The target is a ribbon-helix-helix protein of the CopG family, from Spirochaetales. The site is a long, mostly helical surface, largely hydrophobic and dotted with arginines.

Target sequence: MKKIVVGIRIDEYLRDKLQKLAKSEGKTLSSYISEKIEDSISETERIDLLVRNMYEEVLKLGDMLSLMMGFNTETYATMISRISVDFTEAQLKASKERRNGVLKGLRKYLRETNERLNEGANVWIGEKDISEMESIH

Starting 77-residue minibinder: SKKEYKKIFDLSDKIFDAIDEGDDDDVEDLLAELQEIIDDTDDDDVKEVAGNDLVFLKKLHKIFKKVRKLRKIEDKR

Predicted starting complex, target first:
Amino acid sequence: MKKIVVGIRIDEYLRDKLQKLAKSEGKTLSSYISEKIEDSISETERIDLLVRNMYEEVLKLGDMLSLMMGFNTETYATMISRISVDFTEAQLKASKERRNGVLKGLRKYLRETNERLNEGANVWIGEKDISEMESIH
Amino acid sequence: SKKEYKKIFDLSDKIFDAIDEGDDDDVEDLLAELQEIIDDTDDDDVKEVAGNDLVFLKKLHKIFKKVRKLRKIEDKR
């Protein structure tokens, strides 16, 4: 691998601390800094892979959520039809809006998560099915 | 009965809120209450409605827990 020289500006305290740490490992300052930068990049790449794998799992759960939203809409409508007039129309509307707010928040998060991958994939998994839930009512 | 449907409705709203707030222990307690309604009722319609709601809420809770785990991983980046 071809190595190049890159200049950086650091304060004297940080330089002195890094020199002490490098000496304690039997390394030059340059070698110690290069190693720490490489380690940090490798950790970032590992975290990115973990996040990507989690996004794929969340997409699968989003598919399951999509199927369940139709089911929940029917269950909610059944509950409303069976409840006596003890609830006002305003109370029932508030409950519906609250439930929709929770689900829309989850859909928004899943959509934003997929956009971070940003490889042309337009994955909305919760968005479409949450909209179908709303239209059923 | 109407009292049973009202109890299911109120409980379902509380479970939704607990899931959204991320209070996993409260969610589990409230889900257990919903299960008790299912187990105790002699009304087949109540049993079906509460059962369907329970299945949905358990799955929703699982999704929210996964989302929280994902957010913690993102915060490390």
């Amino acid at each position: 691998m071809k190595k190049i020289v890159v200049g950086i500006r650091i304060d004297e305290y940080l330089r002195d601390k890094l020199q002490k740490l490098a000496k304690s490992e039997g390394k030059t300052l340059s070698s110690y800094i290069s190693e720490k930068i490489e380690d940090s990049i490798s950790e970032t790449e590992r975290i990115d892979l973990l996040v990507r794998n989690m996004y794929e799992e969340v997409l699968k759960l989003g598919d399951m959520l999509s199927l369940m939203m139709g089911f929940n809409t029917e269950t909610y409508a059944t509950m409303i039809s069976r409840i006596s007039v003890d609830f006002t129309e305003a109370q029932l509307k508030a409950s519906k809006e609250r439930r929709n707010g929770v689900l829309k928040g989850l859909r928004k998060y899943l959509r934003e998560t997929n956009e971070r991958l940003n490889e042309g994939a337009n994955v909305w998994i919760g968005e479409k099915d949450i909209s179908e839930m709303e239209s059923i009512h | 009965s109407k009292k049973e449907y009202k109890k299911i409705f109120d409980l379902s709203d509380k479970i939704f809120d607990a899931i959204d707030e991320g209070d996993d222990d409260d969610v589990e307690d409230l889900l257990a209450e919903l299960q008790e309604i299912i187990d105790d009722t002699d009304d087949d319609d109540v049993k079906e409605v509460a059962g369907n709601d329970l299945v949905f809420l358990k799955k929703l809770h699982k999704i929210f827990k996964k989302v929280r785990k994902l957010r913690k991983i993102e915060d490390k980046r």

The binder meets the site with its first and third helices. All structures and binding effects here come from computation, not experiment. Each mutant is made from, and compared with, the best design so far, the incumbent.

## Mutant 1

Binder Lys59 rests on target Met68. Is K59W predicted to bind more strongly, more weakly or about the same?

About the same. Tryptophan adds target Met64, but binder Asp45 loses its salt bridge to target Arg82.

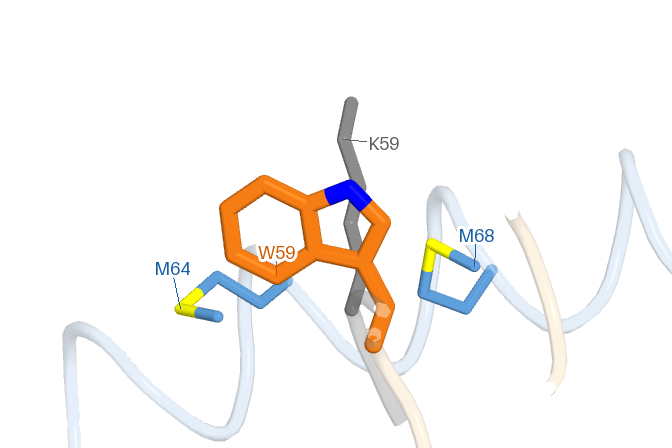
K59W beside Met64 and Met68, with the old side chain gray, the new one orange and target residues blue. In every panel, a dashed line is a polar contact in that particular model; the text counts only contacts that most of the models share.

## Mutant 2

The binder's last residue, Arg77, touches target Val51. Is R77H likely to make the binder stickier?

No, likely unchanged. Histidine lies on target Ile47 instead, perhaps an even trade at the interface's edge.

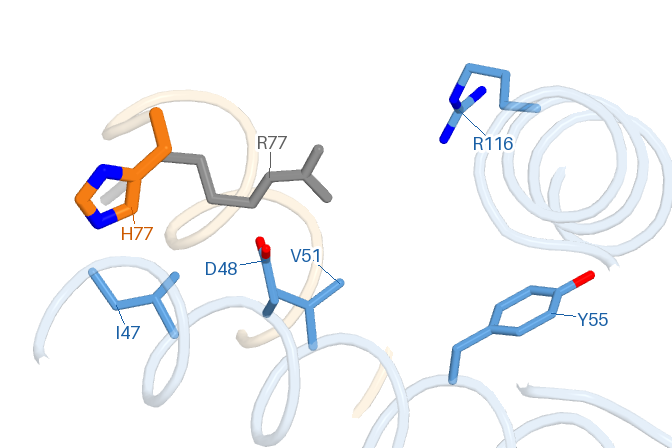
R77H with target Ile47, Asp48 and Val51.

## Mutant 3

Binder Phe9 nestles among target Tyr76, Met79, Ile80, Ile83, Phe87 and Ser95, while binder Val49 touches target Thr78 and Met79. Is predicted binding worse after F9V and V49I?

Yes, and no reliable pose emerges. Valine probably underfills the ring's pocket, though V49I may contribute.

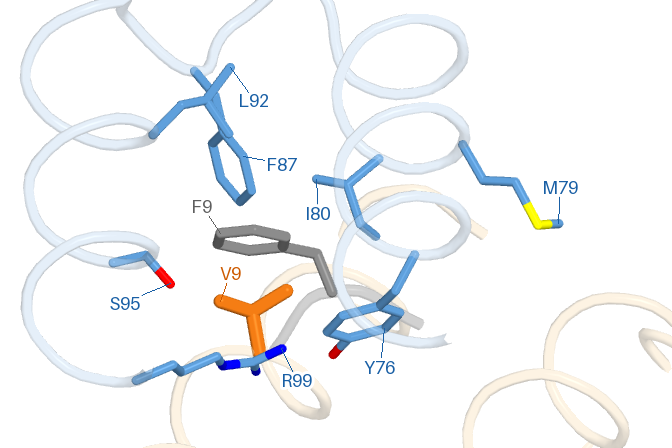
F9V with target Tyr76, Met79, Ile80 and Phe87.

## Mutant 4

Binder Phe56 lies against target Met68, Asn72 and Leu103. What does F56S do to predicted affinity?

It leaves it about level. Serine only grazes the target, but binder Leu60 now reaches target Met68, which may compensate.

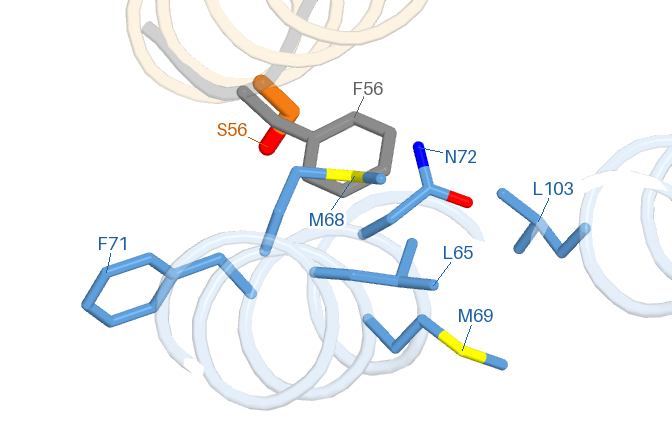
F56S with target Met68, Phe71 and Asn72.

## Mutant 5

Binder Lys2 grazes target Arg82, and binder Asp20, Asp53 and Val67 touch target Val102, Thr75 and Tyr109, respectively. Do K2F, D20N, D53E and V67D strengthen, weaken or preserve predicted binding?

They weaken it, leaving the pose uncertain. Burying a charge at position 67 is a plausible cause, but is not tested alone.

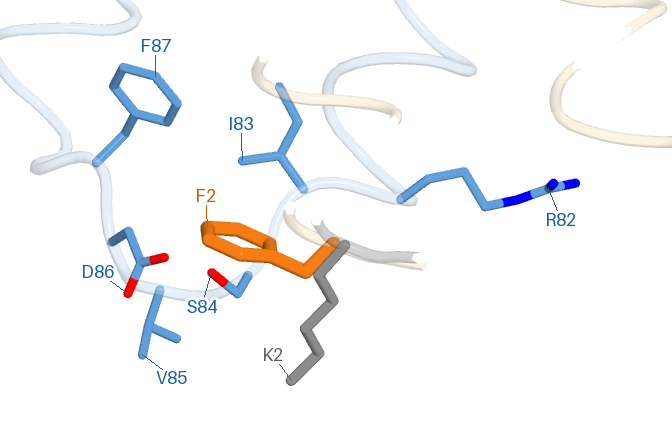
K2F, laid onto the incumbent's pose, near target Arg82, Ile83 and Asp86.

## Mutant 6

Binder Ile63 contacts target Leu61 and Leu106, and binder Arg77 touches target Val51. Should I63H with R77Q be stickier?

No, likely less sticky, with no dependable pose. Polar histidine may sit poorly between leucines, although the substitutions are not separated.

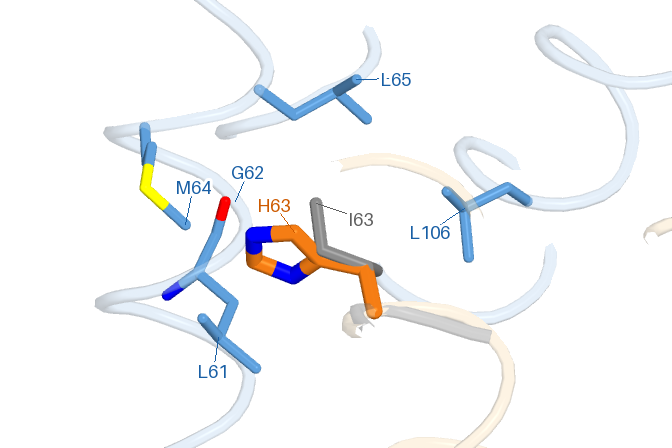
I63H, laid onto the incumbent's pose, with target Leu61 and Leu106.

## Mutant 7

Binder Tyr5 hydrogen-bonds to target Arg82, and binder Lys66 pairs with target Glu57. If Y5F and K66E join I63H and R77Q, is the mutant predicted to bind worse than the incumbent?

Yes, and its placement is unresolved. Besides carrying the previous pair, it removes a hydrogen-bonding hydroxyl and presumably sets two glutamates against each other.

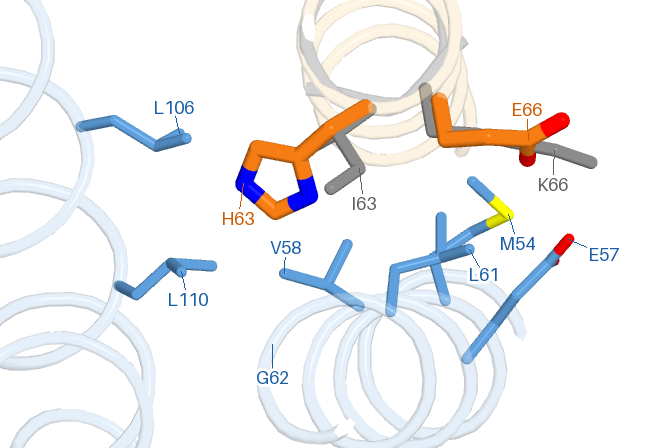
I63H and K66E, laid onto the incumbent's pose, with target Glu57, Leu61 and Leu106.

## Mutant 8

Binder Phe9 occupies the pocket around target Met79, Ile80 and Phe87. How does F9Q alone affect computed affinity?

It lowers it, and no convincing complex forms. As with the valine mutant, the pocket seems to need a large nonpolar group.

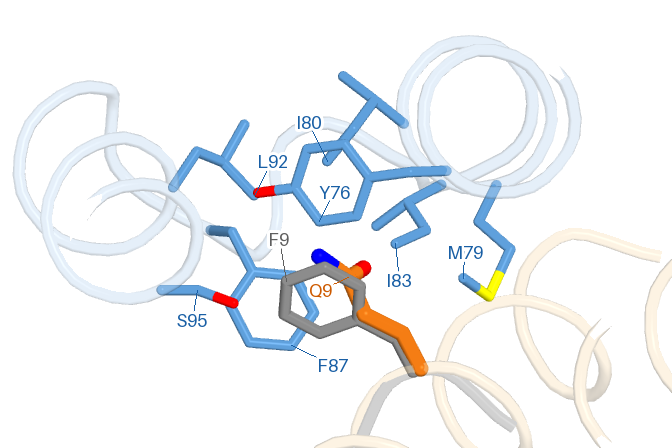
F9Q, laid onto the incumbent's pose, with target Met79, Ile80 and Phe87.

## Mutant 9

Binder Asp13 hydrogen-bonds to target Ser95 and pairs with target Arg99, while binder Phe56 covers target Met68. Does D13S with F56Q make a stronger, weaker or similar binder in the model?

A weaker one, without a trustworthy pose. Since position 56 tolerates serine, suspicion leans toward the lost Asp13 charge, but glutamine is not cleared.

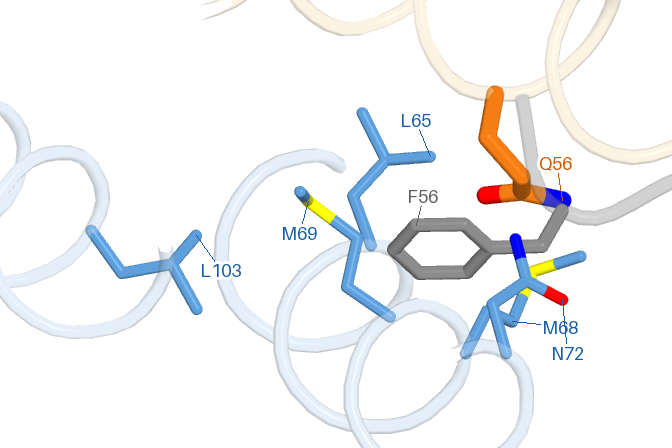
F56Q with target Met68, Asn72 and Leu103.

## Mutant 10

Binder Ser12 hydrogen-bonds to target Arg99. Is S12Y likely to improve the binder's grip?

No, it likely loosens it, and the pose becomes uncertain. The ring may be too bulky for this spot.

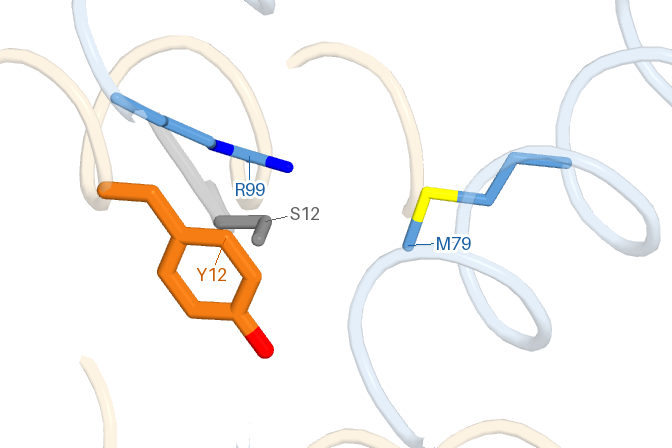
S12Y with target Met79 and Arg99.

## Mutant 11

Binder Ile63 sits against target Leu61 and Leu106. Is I63M expected to bind worse?

No, better, and it becomes the incumbent. Methionine keeps both leucines and adds target Leu65, probably because a longer, flexible nonpolar chain fits this groove more fully.

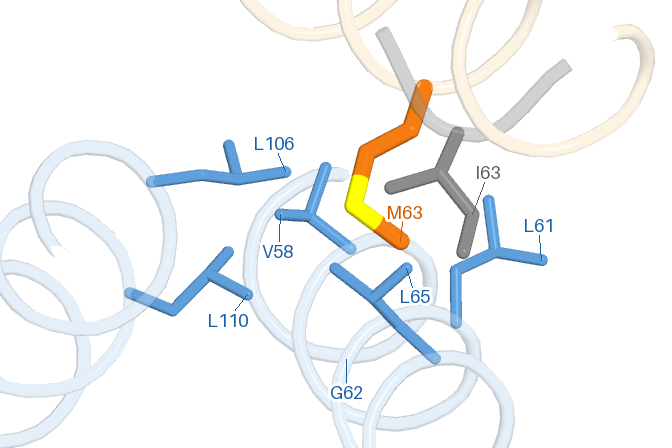
I63M with target Leu61, Leu65 and Leu106.

## Mutant 12

Binder Phe16 lies on target Arg99, Val102 and Leu103. What happens to predicted affinity with F16Y?

It rises, and the substitution is kept. Tyrosine trades target Leu103 for Arg98, which binder Asp13 now touches too. A more polar ring may suit the neighboring arginines, though no new hydrogen bond appears.

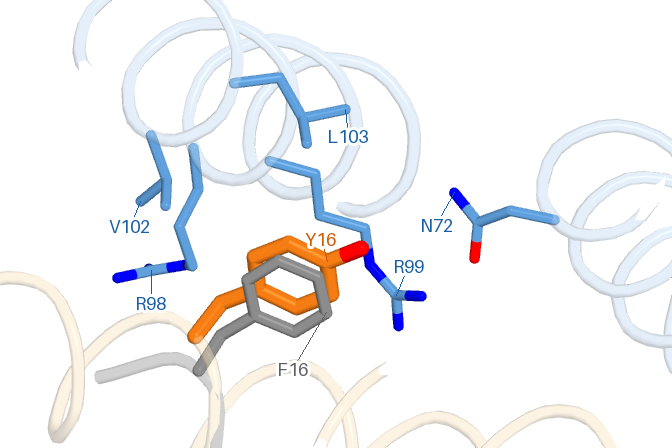
F16Y with target Arg98, Arg99 and Val102.

## Mutant 13

Binder Asp13 pairs with target Arg99. Binder Arg71 rests on target Tyr109 and pairs with Glu112, near the like-charged Arg116. Do D13N and R71K leave modelled binding stronger, weaker or unchanged?

Much weaker. Asparagine keeps a hydrogen bond to target Ser95 and lysine stays on Tyr109, but both salt bridges vanish. Either loss could be responsible.

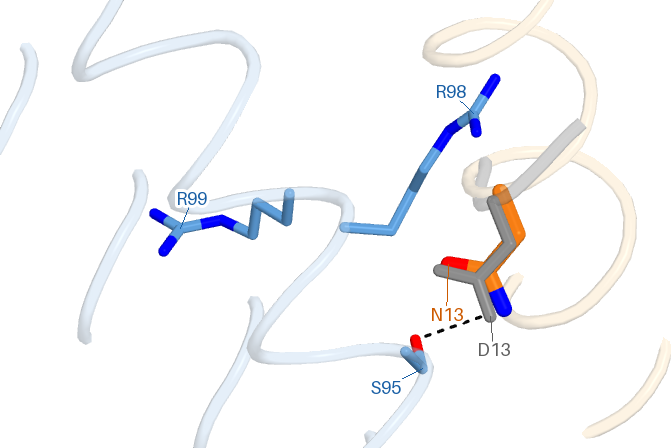
D13N with target Ser95, Arg98 and Arg99.

## Mutant 14

Binder Asp45 pairs with target Arg82, and binder Leu70 touches target Val51, Met54 and Tyr55. Are D45E and L70I likely to add stickiness?

Yes, and both carry forward. Glutamate keeps the salt bridge, isoleucine loses Val51, and packing shifts elsewhere. These contacts do not clearly explain the gain.

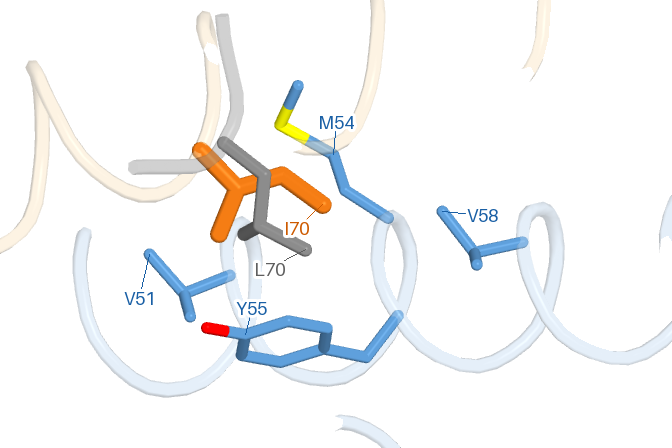
L70I with target Val51, Met54 and Tyr55.

## Mutant 15

Binder Glu74 touches target Val51, hydrogen-bonds to Tyr55 and pairs with Arg116. Does E74R worsen predicted binding?

Yes, greatly. The new arginine merely brushes target Arg116, and the pose shifts. Attraction has probably turned into repulsion.

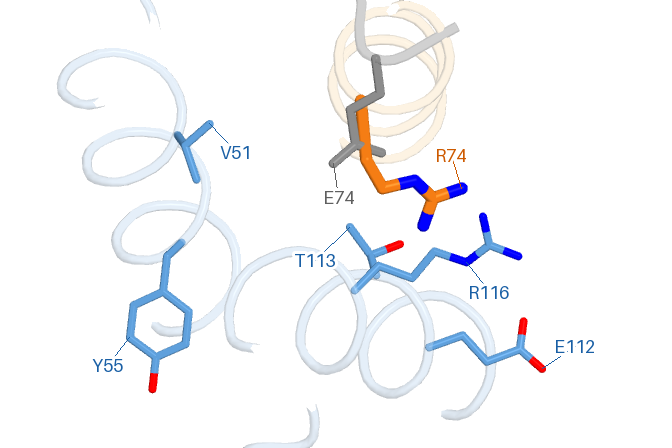
E74R with target Val51, Tyr55 and Arg116.

## Mutant 16

Binder Ser12 still hydrogen-bonds to target Arg99. What does S12D do to expected affinity?

Essentially nothing. Aspartate rests on target Met79, while neighboring binder Asp13 loses its salt bridge to Arg99. Set beside S12Y, this suggests size matters more here than the hydrogen bond.

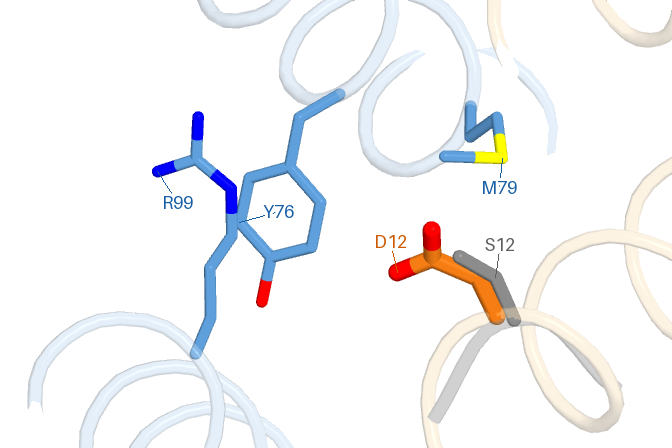
S12D with target Tyr76, Met79 and Arg99.

## Mutant 17

Binder Phe56 lies among target Leu65, Met68, Met69, Asn72 and Leu103, and binder Phe64 against target Val102, Leu106 and Tyr109. Binder Lys62 touches target Leu61, and binder Lys66 pairs with target Glu57. Do F56Y, K62S, F64Y and K66D strengthen, weaken or preserve computed binding?

They weaken it sharply, and no credible pose remains. Hydroxyls in greasy surroundings and an acid facing Glu57 are both possible causes.

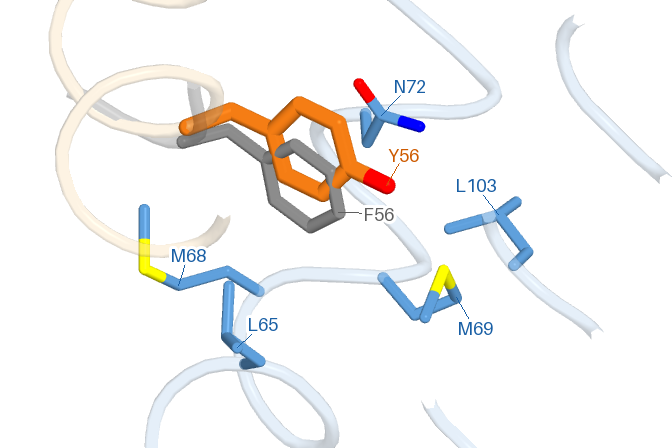
F56Y, laid onto the incumbent's pose, with target Leu65, Met68 and Met69.

## Mutant 18

Binder Asp53 skims target Asn72 and Thr75, and binder Val55 touches target Met68. Binder Lys59 lies along target Met64, Leu65 and Met68, and binder Val67 meets target Val58 and Tyr109. Should D53I, V55A, K59I and V67L make the binder stickier?

Yes, likely stickier, giving a new incumbent. Binder Ile53 covers target Thr75, Tyr76 and Met79, binder Ile59 adds target Leu61, and binder Leu67 adds target Tyr55, Leu110 and Thr113. Binder Ala55 hardly makes contact. Broader hydrophobic packing probably helps, though no single substitution can be credited.

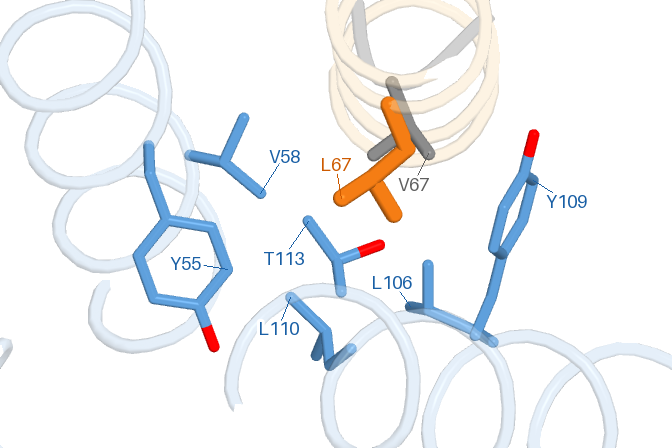
V67L with target Tyr55, Val58, Tyr109 and Leu110.

## Mutant 19

Binder Arg68 and Arg71 rest on target Tyr109, the latter also pairing with Glu112. Binder Glu74 touches target Val51 and Leu117, and binder Arg77 pairs with target Asp48. Is predicted binding worse after R68E, R71M, E74I and R77Q?

No, about the same, so the incumbent stays. Binder Met71 and Ile74 both lie against target Arg116, binder Glu68 makes a backbone hydrogen bond with Tyr109, and binder Gln77 has no stable contact. New packing may offset the lost salt bridges.

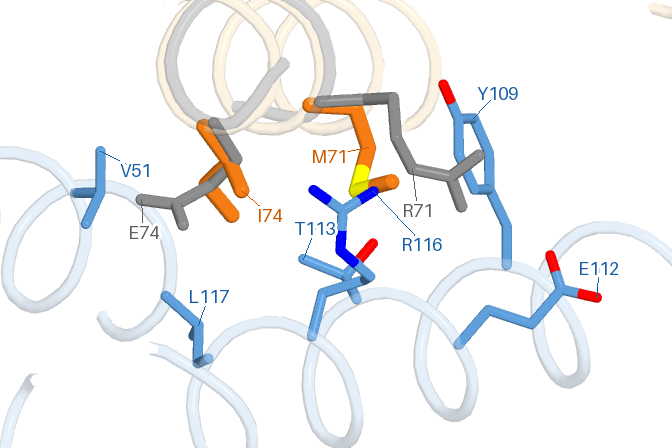
R71M and E74I with target Tyr109, Arg116 and Leu117.

## What the target wants

The best design is mutant 18, carrying F16Y, D45E, D53I, V55A, K59I, I63M, V67L and L70I. It is predicted to bind far better than the start, with a confidently modelled interface.

Final sequence: SKKEYKKIFDLSDKIYDAIDEGDDDDVEDLLAELQEIIDDTDDDEVKEVAGNILAFLKILHKMFKKLRKIRKIEDKR

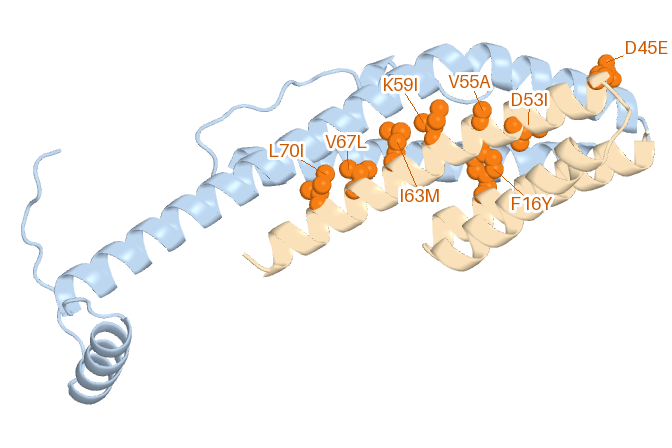
The final complex, with the target pale blue, the binder pale orange and side chains that differ from the start as orange spheres.

On the binder's first helix, the predictions favor phenylalanine at 9 for the pocket around target Met79 and Phe87, a small residue at 12, and tyrosine at 16. They also appear to favor aspartate at 13 beside target Arg98 and Arg99, though it is never changed alone.

On the third helix, they favor a nonpolar stripe: methionine at 63 among the target's leucines and, with evidence only from combined substitutions, isoleucine at 53, 59 and 70 and leucine at 67. The best design also pairs binder Glu45 with target Arg82 and binder Lys66 with target Glu57. Positions 56 and 77 tolerate some change.

The predictions argue against shrinking position 9 or making it polar, putting a bulky ring at 12, and placing a positive charge at 74 near target Arg116. Less certainly, they disfavor histidine at 63 and acids at 66 or 67.